# Editing an antibody Fv against pullulanase

The target is pullulanase from Bacillales, possibly a single domain of it.

Target sequence: MEITGHTVELLNDPTGIIEGDRYEFFLDLDLDEEDELYTEGGVKLRVLFAAHDGREWIANYDFIEAATGKAMGFALEEDEEKEVLDYCRTHKDA

Starting Fv, numbered sequentially along each chain: VH: QVQLVQSGAEVKKPGASVKVSCKGSGYTFTDYTMHWVRQAPGQRLEWIGEIYPKNGKTKYNQKFKGRVTLTVDISASTAYMELSSLRSEDTAVYYCARGNKRIRSLIWGQGTLVTVSS VL: DVVMTQSPLSLPVTPGEPASISCRSSQSLVDPYGITRLNWYLQKPGQSPQLLIYGASYRASGVPDRFSGSGSGTDFTLKISRVEAEDVGVYYCMQNLQLPVTFGQGTKVEIK

A model of the two together, with the target as the first chain:
Amino acid sequence: MEITGHTVELLNDPTGIIEGDRYEFFLDLDLDEEDELYTEGGVKLRVLFAAHDGREWIANYDFIEAATGKAMGFALEEDEEKEVLDYCRTHKDA
Amino acid sequence: QVQLVQSGAEVKKPGASVKVSCKGSGYTFTDYTMHWVRQAPGQRLEWIGEIYPKNGKTKYNQKFKGRVTLTVDISASTAYMELSSLRSEDTAVYYCARGNKRIRSLIWGQGTLVTVSS
Amino acid sequence: DVVMTQSPLSLPVTPGEPASISCRSSQSLVDPYGITRLNWYLQKPGQSPQLLIYGASYRASGVPDRFSGSGSGTDFTLKISRVEAEDVGVYYCMQNLQLPVTFGQGTKVEIK
């Protein structure tokens, strides 16, 4: 799995209930055909990235089938979680 | 397509050992955990353990620790389960199953009947 | 160990009618990211188990849409909207959140 691009949006919380910032990422992925995620229409990773008081974390994520917008119910491996976190940390303002 | 082909049925006496093989094809053998699961007559499916072929690391159900050994032969794309000190309660169908990374599900082999009788 | 409890253990059905199978876990099956680690398998007569549902509610590739899964936390349901003759066999729920991996007792679905 390789991250090849993204979109990012800082989410507005008009209620003021949520502490810190929340960023919605959609990551573009390059996948081998052997990967369980692979589909001809492509897959994006939606990441809800959180930042508060110098701490940063992935609040949740979904693998999304690009053609349908449907969540796929797939999970990241531990090394992939770290890679995604580092990517979001470095690209939240881009 | 992923296929797991197991060795044939075995009949053993109490106290003996058995070694069941599981040949994987249609995927990169070293990239996926291989699990072993058994089902005795009238009982639940019971997880025995797993091995990661890339580094040989194993995890065992504590119930079987000390009697079970999981190994791989990477060049043959084959996993092995050896169960020692067999008892009649070890009579079961033994399955190998490839773990999926993303959904943590199993793709199962055809099963191997091991019968332990005096 | 996480205990998985299925009901019913035997389910005679008439073709064309719905069927429903319950699975309960002794602990939540939700991981830190909100993913539910609950799978359903069908073992047809003379065959090895095959995956029907993963993540409590996602159909595996090639599984007909008459199969659906629902639930979260500790209570889960598999439904067959219209049972067909090829749906007979033993259905298992499985958790793979914590080791050892554990299974329900199985539910035998058969034509009455």

All structures and effects here are computed predictions, and none has been confirmed by experiment.

## Trial 1

Problem: What do heavy-chain N100D and R102D, both in CDR-H3, do to the starting design?

Solution: They are predicted to be strongly deleterious. Heavy-chain R102 originally forms salt bridges with target D35 and E80, while heavy-chain N100 rests against target E36. The variant cannot be placed reliably, plausibly because two new carboxylates face an acidic patch.

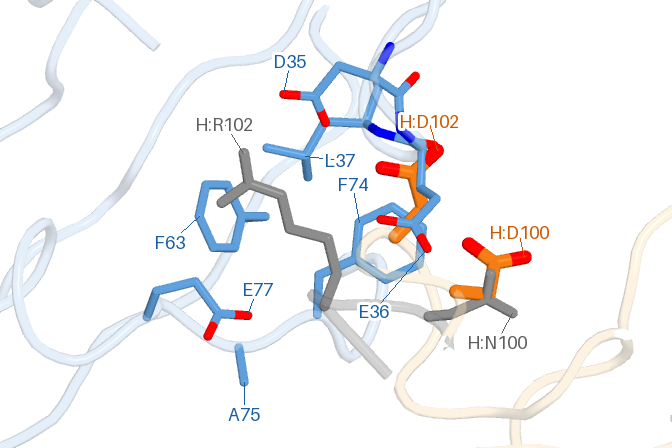
Heavy-chain N100D and R102D are overlaid on the earlier pose near target D35 and E36, with old side chains gray, new ones orange and target residues blue. Each close-up shows one of several predicted models, with close polar atoms joined by dashes; the text goes by what most predictions agree on, which may be fewer bonds.

## Trial 2

Problem: How do heavy-chain R104Q in CDR-H3 and light-chain Y33F in CDR-L1 fare?

Solution: The variant is predicted to bind worse. Light-chain Y33 lies against target I58, Y61 and E81 and hydrogen-bonds to E81, whereas heavy-chain R104 only grazes target L76. Losing the tyrosine hydroxyl or the positive charge could be responsible, but the new pose is uncertain.

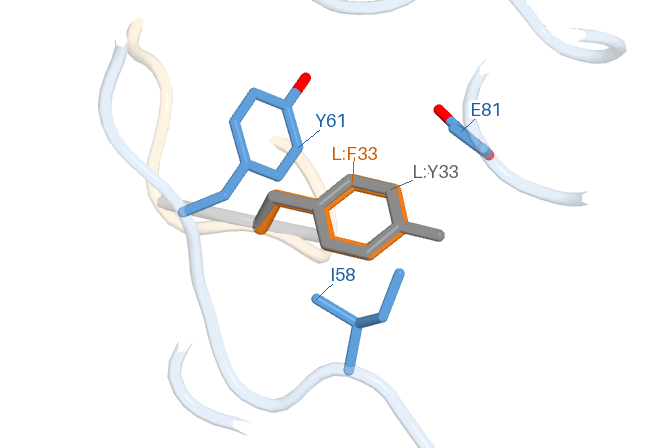
Light-chain Y33F is shown with target I58, Y61 and E81.

## Trial 3

Problem: What follows from heavy-chain R102Y with the light-chain framework edit Y54W?

Solution: The predicted effect is strongly negative. Light-chain Y54 hydrogen-bonds to the backbone of target M72 and covers G73 and F74 in the same loop. No dependable pose emerges after the edits. Tryptophan may crowd that loop, and tyrosine cannot replace arginine's salt bridges.

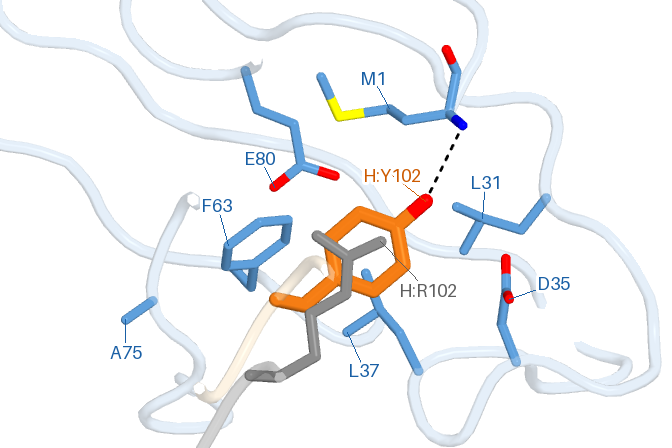
Heavy-chain R102Y is shown with target D35, L37, F63 and E80.

## Trial 4

Problem: How does the design respond to heavy-chain I103L in CDR-H3 and light-chain Y33A?

Solution: It becomes a far poorer predicted binder, with no clear pose. Heavy-chain I103 touches target F74, and leucine keeps its size and hydrophobicity. Alanine removes both the ring and the hydroxyl of light-chain Y33, making it the likelier cause, though neither edit is isolated.

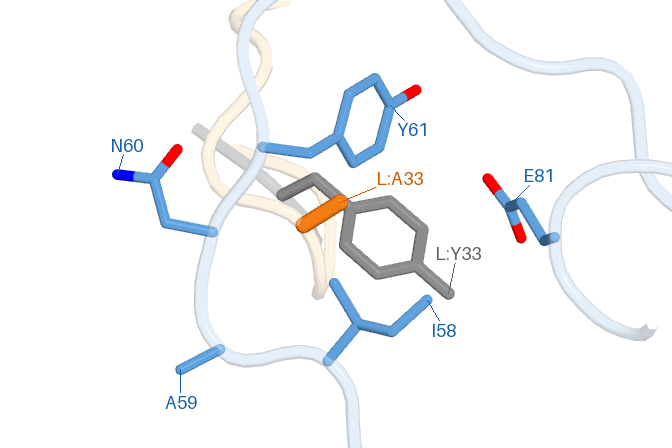
Light-chain Y33A appears beside target I58, Y61 and E81.

## Trial 5

Problem: What is the effect of the adjacent heavy-chain edits K101A and R102D?

Solution: The pair is predicted to be deleterious. Heavy-chain K101 lies against target E77, and heavy-chain R102 pairs with target D35 and E80. The new contacts are unresolved, but replacing two positive charges with a methyl group and an acid probably suits these carboxylates poorly.

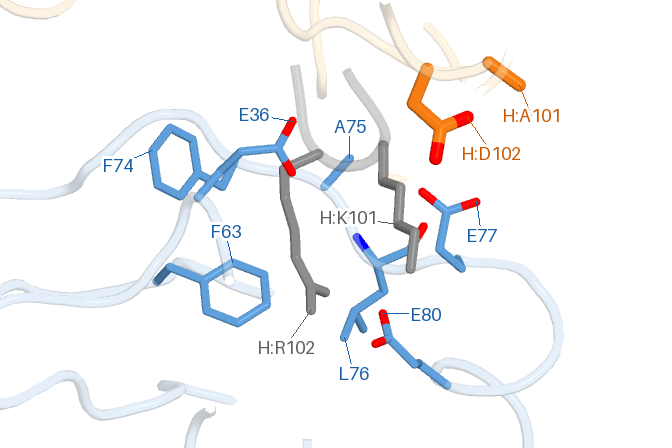
Heavy-chain K101A and R102D are overlaid on the earlier pose near target E77 and E80.

## Trial 6

Problem: How does heavy-chain R102S perform alongside light-chain Y58K in CDR-L2?

Solution: The variant is far inferior by the score and has no reliable placement. Light-chain Y58 rests on target M72 and G73, offering a flat surface that lysine lacks. Serine, short and neutral, presumably gives up arginine's salt bridges and its packing against target L37 and F74.

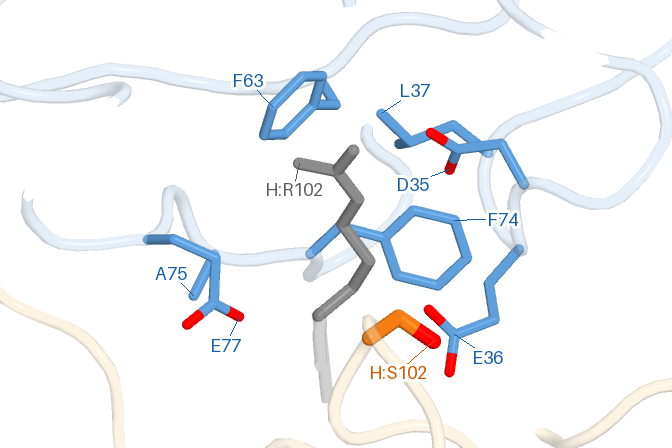
Heavy-chain R102S is laid onto the earlier pose beside target D35, L37 and F74.

## Trial 7

Problem: What happens with two aliphatic replacements, heavy-chain R102I and light-chain Y54L?

Solution: The design is predicted to bind much worse. Isoleucine cannot pair with target D35 or E80, and leucine's side chain cannot hydrogen-bond to the target M72 backbone. The pose is uncertain, but hydrophobic bulk seems insufficient at one or both sites.

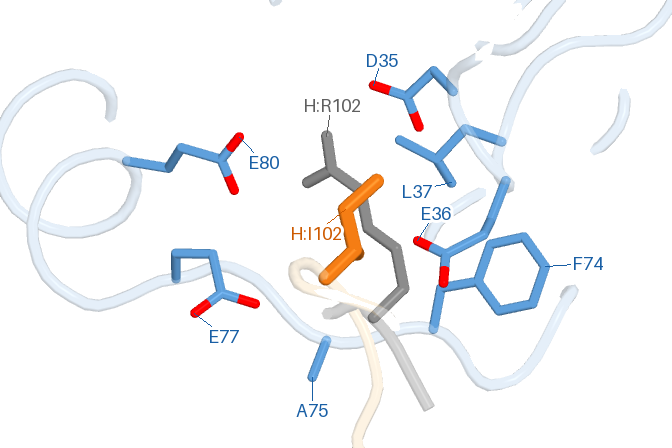
Heavy-chain R102I is laid onto the earlier pose beside target D35, F74 and E80.

## Trial 8

Problem: What if heavy-chain R102Y is paired with heavy-chain N100G?

Solution: The predicted effect is negative, and the binding geometry is unclear. Glycine removes the side chain that meets target E36, while tyrosine again removes the charge facing target D35 and E80. The loss is smaller than in trial 3, so the accompanying edit appears to matter too.

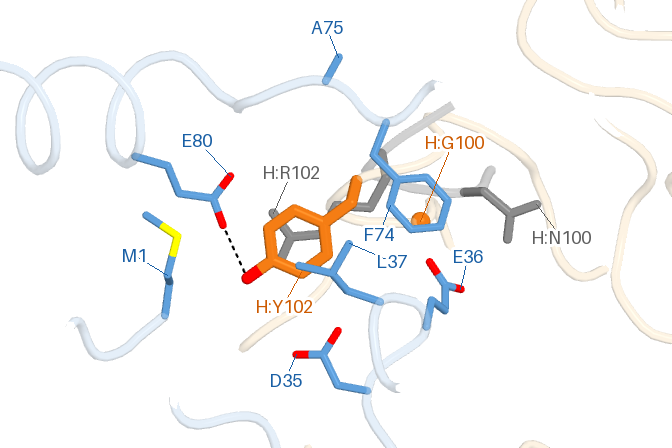
Heavy-chain N100G and R102Y appear with target D35, E36 and E80.

## Trial 9

Problem: How do heavy-chain Y32F in CDR-H1 and light-chain Y54T compare with the best design so far?

Solution: They give a much poorer predicted binder, without a trustworthy pose. Heavy-chain Y32 only brushes target E36, so suspicion falls mainly on light-chain position 54. Threonine has a hydroxyl but is probably too short to reach the target M72 backbone.

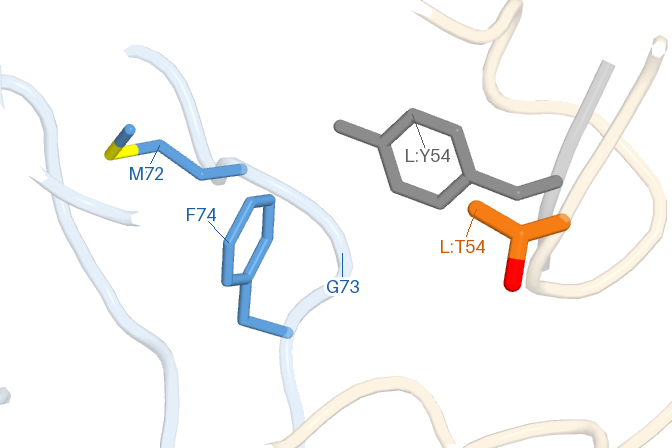
Light-chain Y54T is shown with target M72, G73 and F74.

## Trial 10

Problem: What results from heavy-chain I103T and light-chain Y54R?

Solution: The pair is predicted to be neutral. Heavy-chain T103 contacts target F74, as isoleucine does. Light-chain R54 keeps tyrosine's contact with target F74 and hydrogen-bonds to the target backbone at G73 as well as M72. A long hydrogen-bond donor can apparently stand in here. The starting design remains the best design so far.

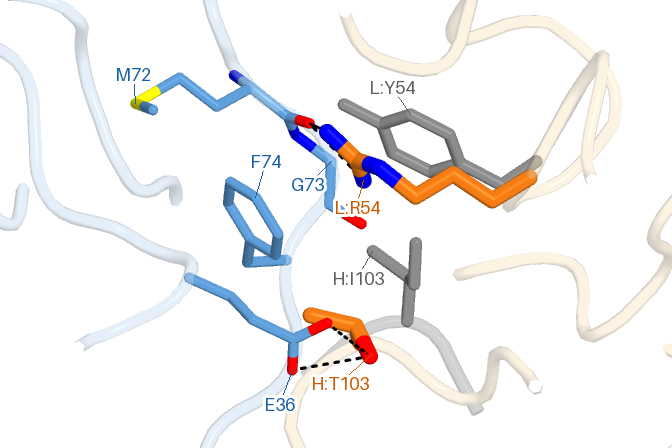
Heavy-chain I103T and light-chain Y54R appear with target M72, G73 and F74.

## Trial 11

Problem: What do heavy-chain Y32H and light-chain P32K, in CDR-H1 and CDR-L1, change?

Solution: They are predicted to be beneficial, and both are carried forward. Heavy-chain H32 loses tyrosine's faint contact with target E36. Light-chain K32 just reaches target A59 and E81, where proline makes no lasting contact. Attraction to that glutamate may help, but such marginal contacts do not fully explain the gain.

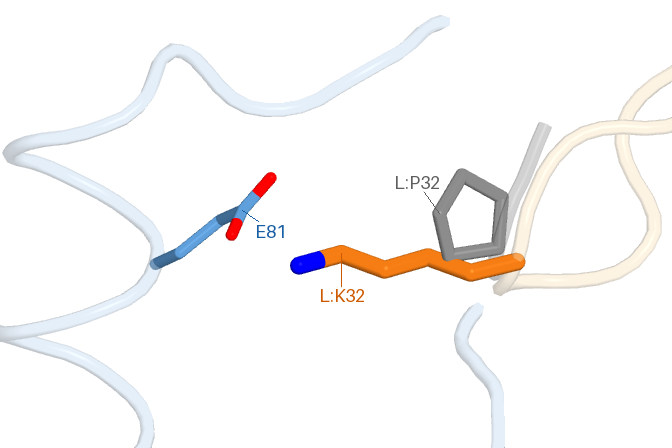
Light-chain P32K is shown near target E81.

## Trial 12

Problem: How does the updated design take light-chain Y33R and R37V, both in CDR-L1?

Solution: The predicted effect is sharply negative, with no settled pose. Arginine could in principle pair with target E81, but it lacks the ring that light-chain Y33 sets against target I58 and Y61. Light-chain R37 only skims target A75, although its replacement may also contribute.

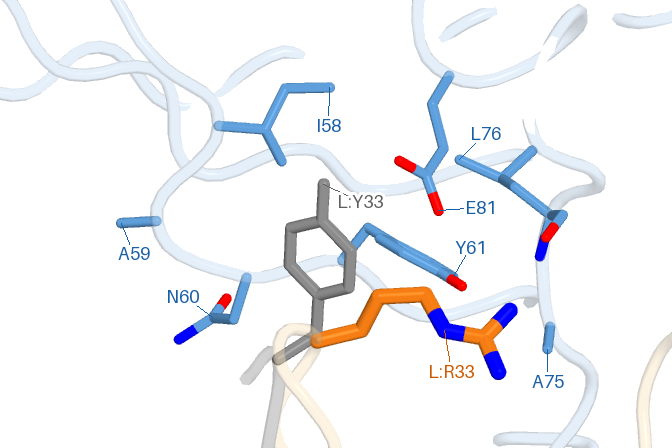
Light-chain Y33R is overlaid on the earlier pose near target I58, Y61 and E81.

## Trial 13

Problem: What comes of heavy-chain N100L with light-chain I35K in CDR-L1?

Solution: The variant is superior by the score and becomes the best design so far. Light-chain I35 simply packs against target Y61 and A75. Lysine still touches target Y61, hydrogen-bonds to its backbone and forms a salt bridge with target D62, so it seems well matched to this strand. Heavy-chain L100 trades asparagine's hydrogen bond to target E36 for packing. Nearby, heavy-chain R102 gains packing against target F63 and A75 and a backbone hydrogen bond with target E77. Either edit, or both, could account for the gain.

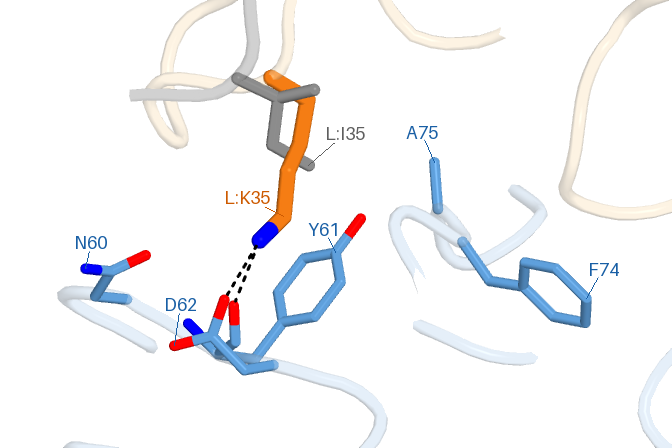
Light-chain I35K is shown with target Y61, D62 and A75.

## Trial 14

Problem: What happens when heavy-chain R104E accompanies the light-chain reversion K35I?

Solution: The design is predicted to bind far worse and cannot be positioned with confidence. Isoleucine cannot keep lysine's bonds to target Y61 and D62, yet earlier designs accommodate it. This suggests a further cost from heavy-chain R104E, which puts an acid where arginine grazes target L76 and E77.

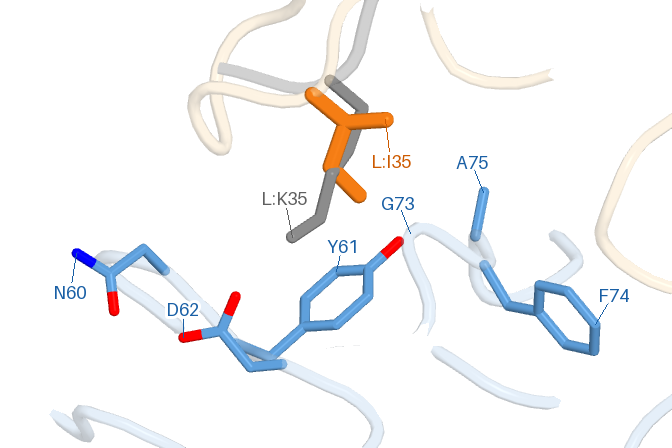
Light-chain K35I appears beside target Y61 and D62.

## Trial 15

Problem: What is the effect of moving a lysine within CDR-L1 through light-chain Y33K and K35A?

Solution: It is predicted to be highly deleterious. The edits remove both the ring lying on target I58 and Y61 and the amine paired with target D62. The relocated lysine apparently cannot compensate, although its contacts remain undetermined.

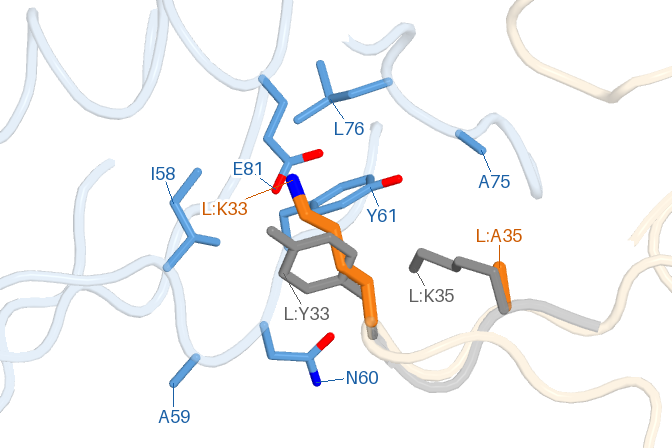
Light-chain Y33K and K35A are overlaid on the earlier pose near target I58, Y61 and E81.

## Trial 16

Problem: How do heavy-chain R102L and light-chain Y33K fare together?

Solution: The result is greatly inferior by the score, and no credible pose is found. Leucine might mimic arginine's packing against target L37, F63 and F74, but cannot form its salt bridges. Lysine again lacks tyrosine's aromatic face, so both edits plausibly carry a cost.

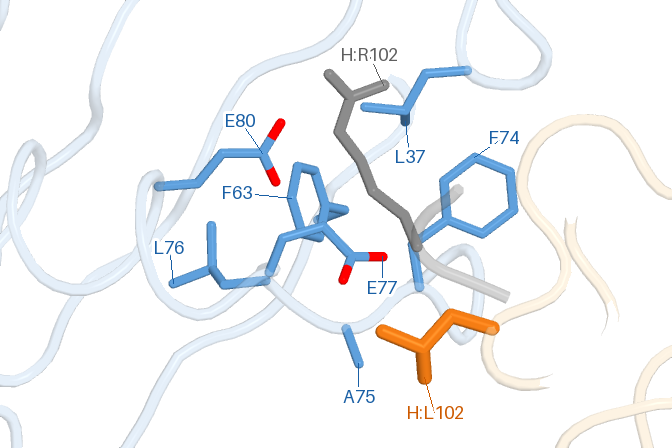
Heavy-chain R102L is laid onto the earlier pose beside target L37, F63, F74 and E80.

## Trial 17

Problem: What follows from heavy-chain L100V and light-chain R37Y?

Solution: The predicted effect is positive, and both edits are kept. Heavy-chain V100 preserves leucine's packing against target E36. Light-chain Y37 settles against target A75, which arginine hardly reaches, perhaps because a broad ring covers a small nonpolar residue well. Elsewhere, heavy-chain T28 gains hydrogen bonds to target E34. The share due to each edit is unknown.

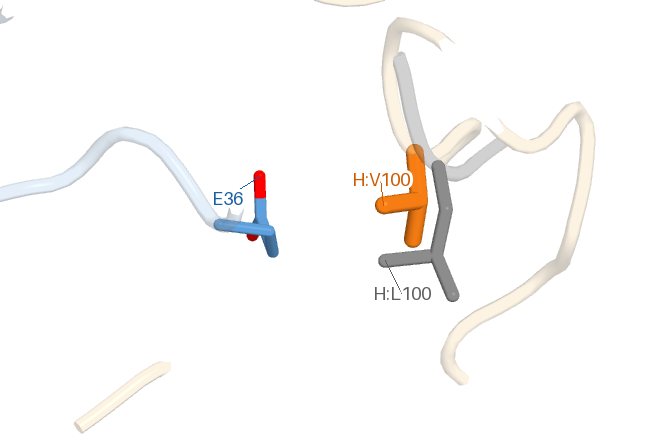
Heavy-chain L100V is shown with target E36.

## The best design overall

The design from trial 17 is predicted to bind far better than the start. It carries heavy-chain Y32H and N100V with light-chain P32K, I35K and R37Y. In its confidently modelled interface, light-chain K32 forms a salt bridge with target E81, while heavy-chain D31 sits close to the like-charged target E34.

Final sequence: VH: QVQLVQSGAEVKKPGASVKVSCKGSGYTFTDHTMHWVRQAPGQRLEWIGEIYPKNGKTKYNQKFKGRVTLTVDISASTAYMELSSLRSEDTAVYYCARGVKRIRSLIWGQGTLVTVSS VL: DVVMTQSPLSLPVTPGEPASISCRSSQSLVDKYGKTYLNWYLQKPGQSPQLLIYGASYRASGVPDRFSGSGSGTDFTLKISRVEAEDVGVYYCMQNLQLPVTFGQGTKVEIK

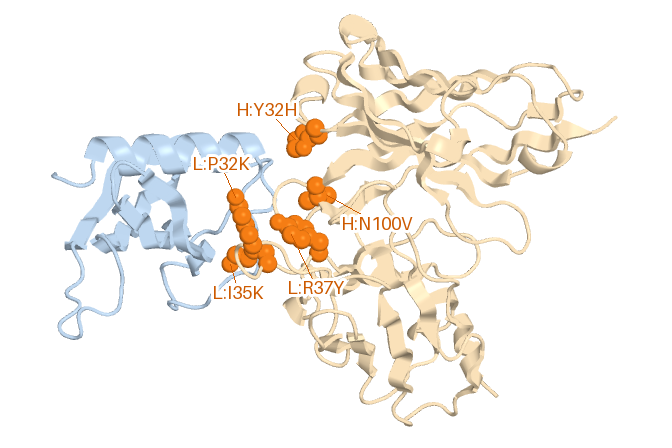
The whole final complex shows the target in pale blue and the binder in pale orange, with side chains that differ from the start as orange spheres.

## What this target wants

The predictions favor positive side chains aimed at the target's acids. Heavy-chain R102 pairs with target D35 and E80, heavy-chain R98 with target E36, and light-chain K32 and K35 with target E81 and D62, respectively.

They also favor light-chain tyrosines: Y33 against target I58, Y61 and E81, and Y37, Y54 and Y58 along the target loop from M72 to A75. Light-chain position 54 appears to need a donor that reaches the target backbone, such as tyrosine or arginine. Valine suits heavy-chain position 100, and either isoleucine or threonine at heavy-chain position 103 meets target F74.

Because the edits come in pairs, these preferences are inferences. The predictions argue against replacing heavy-chain R102 or light-chain Y33, removing light-chain K35, shortening light-chain Y54, or adding acidic residues to CDR-H3.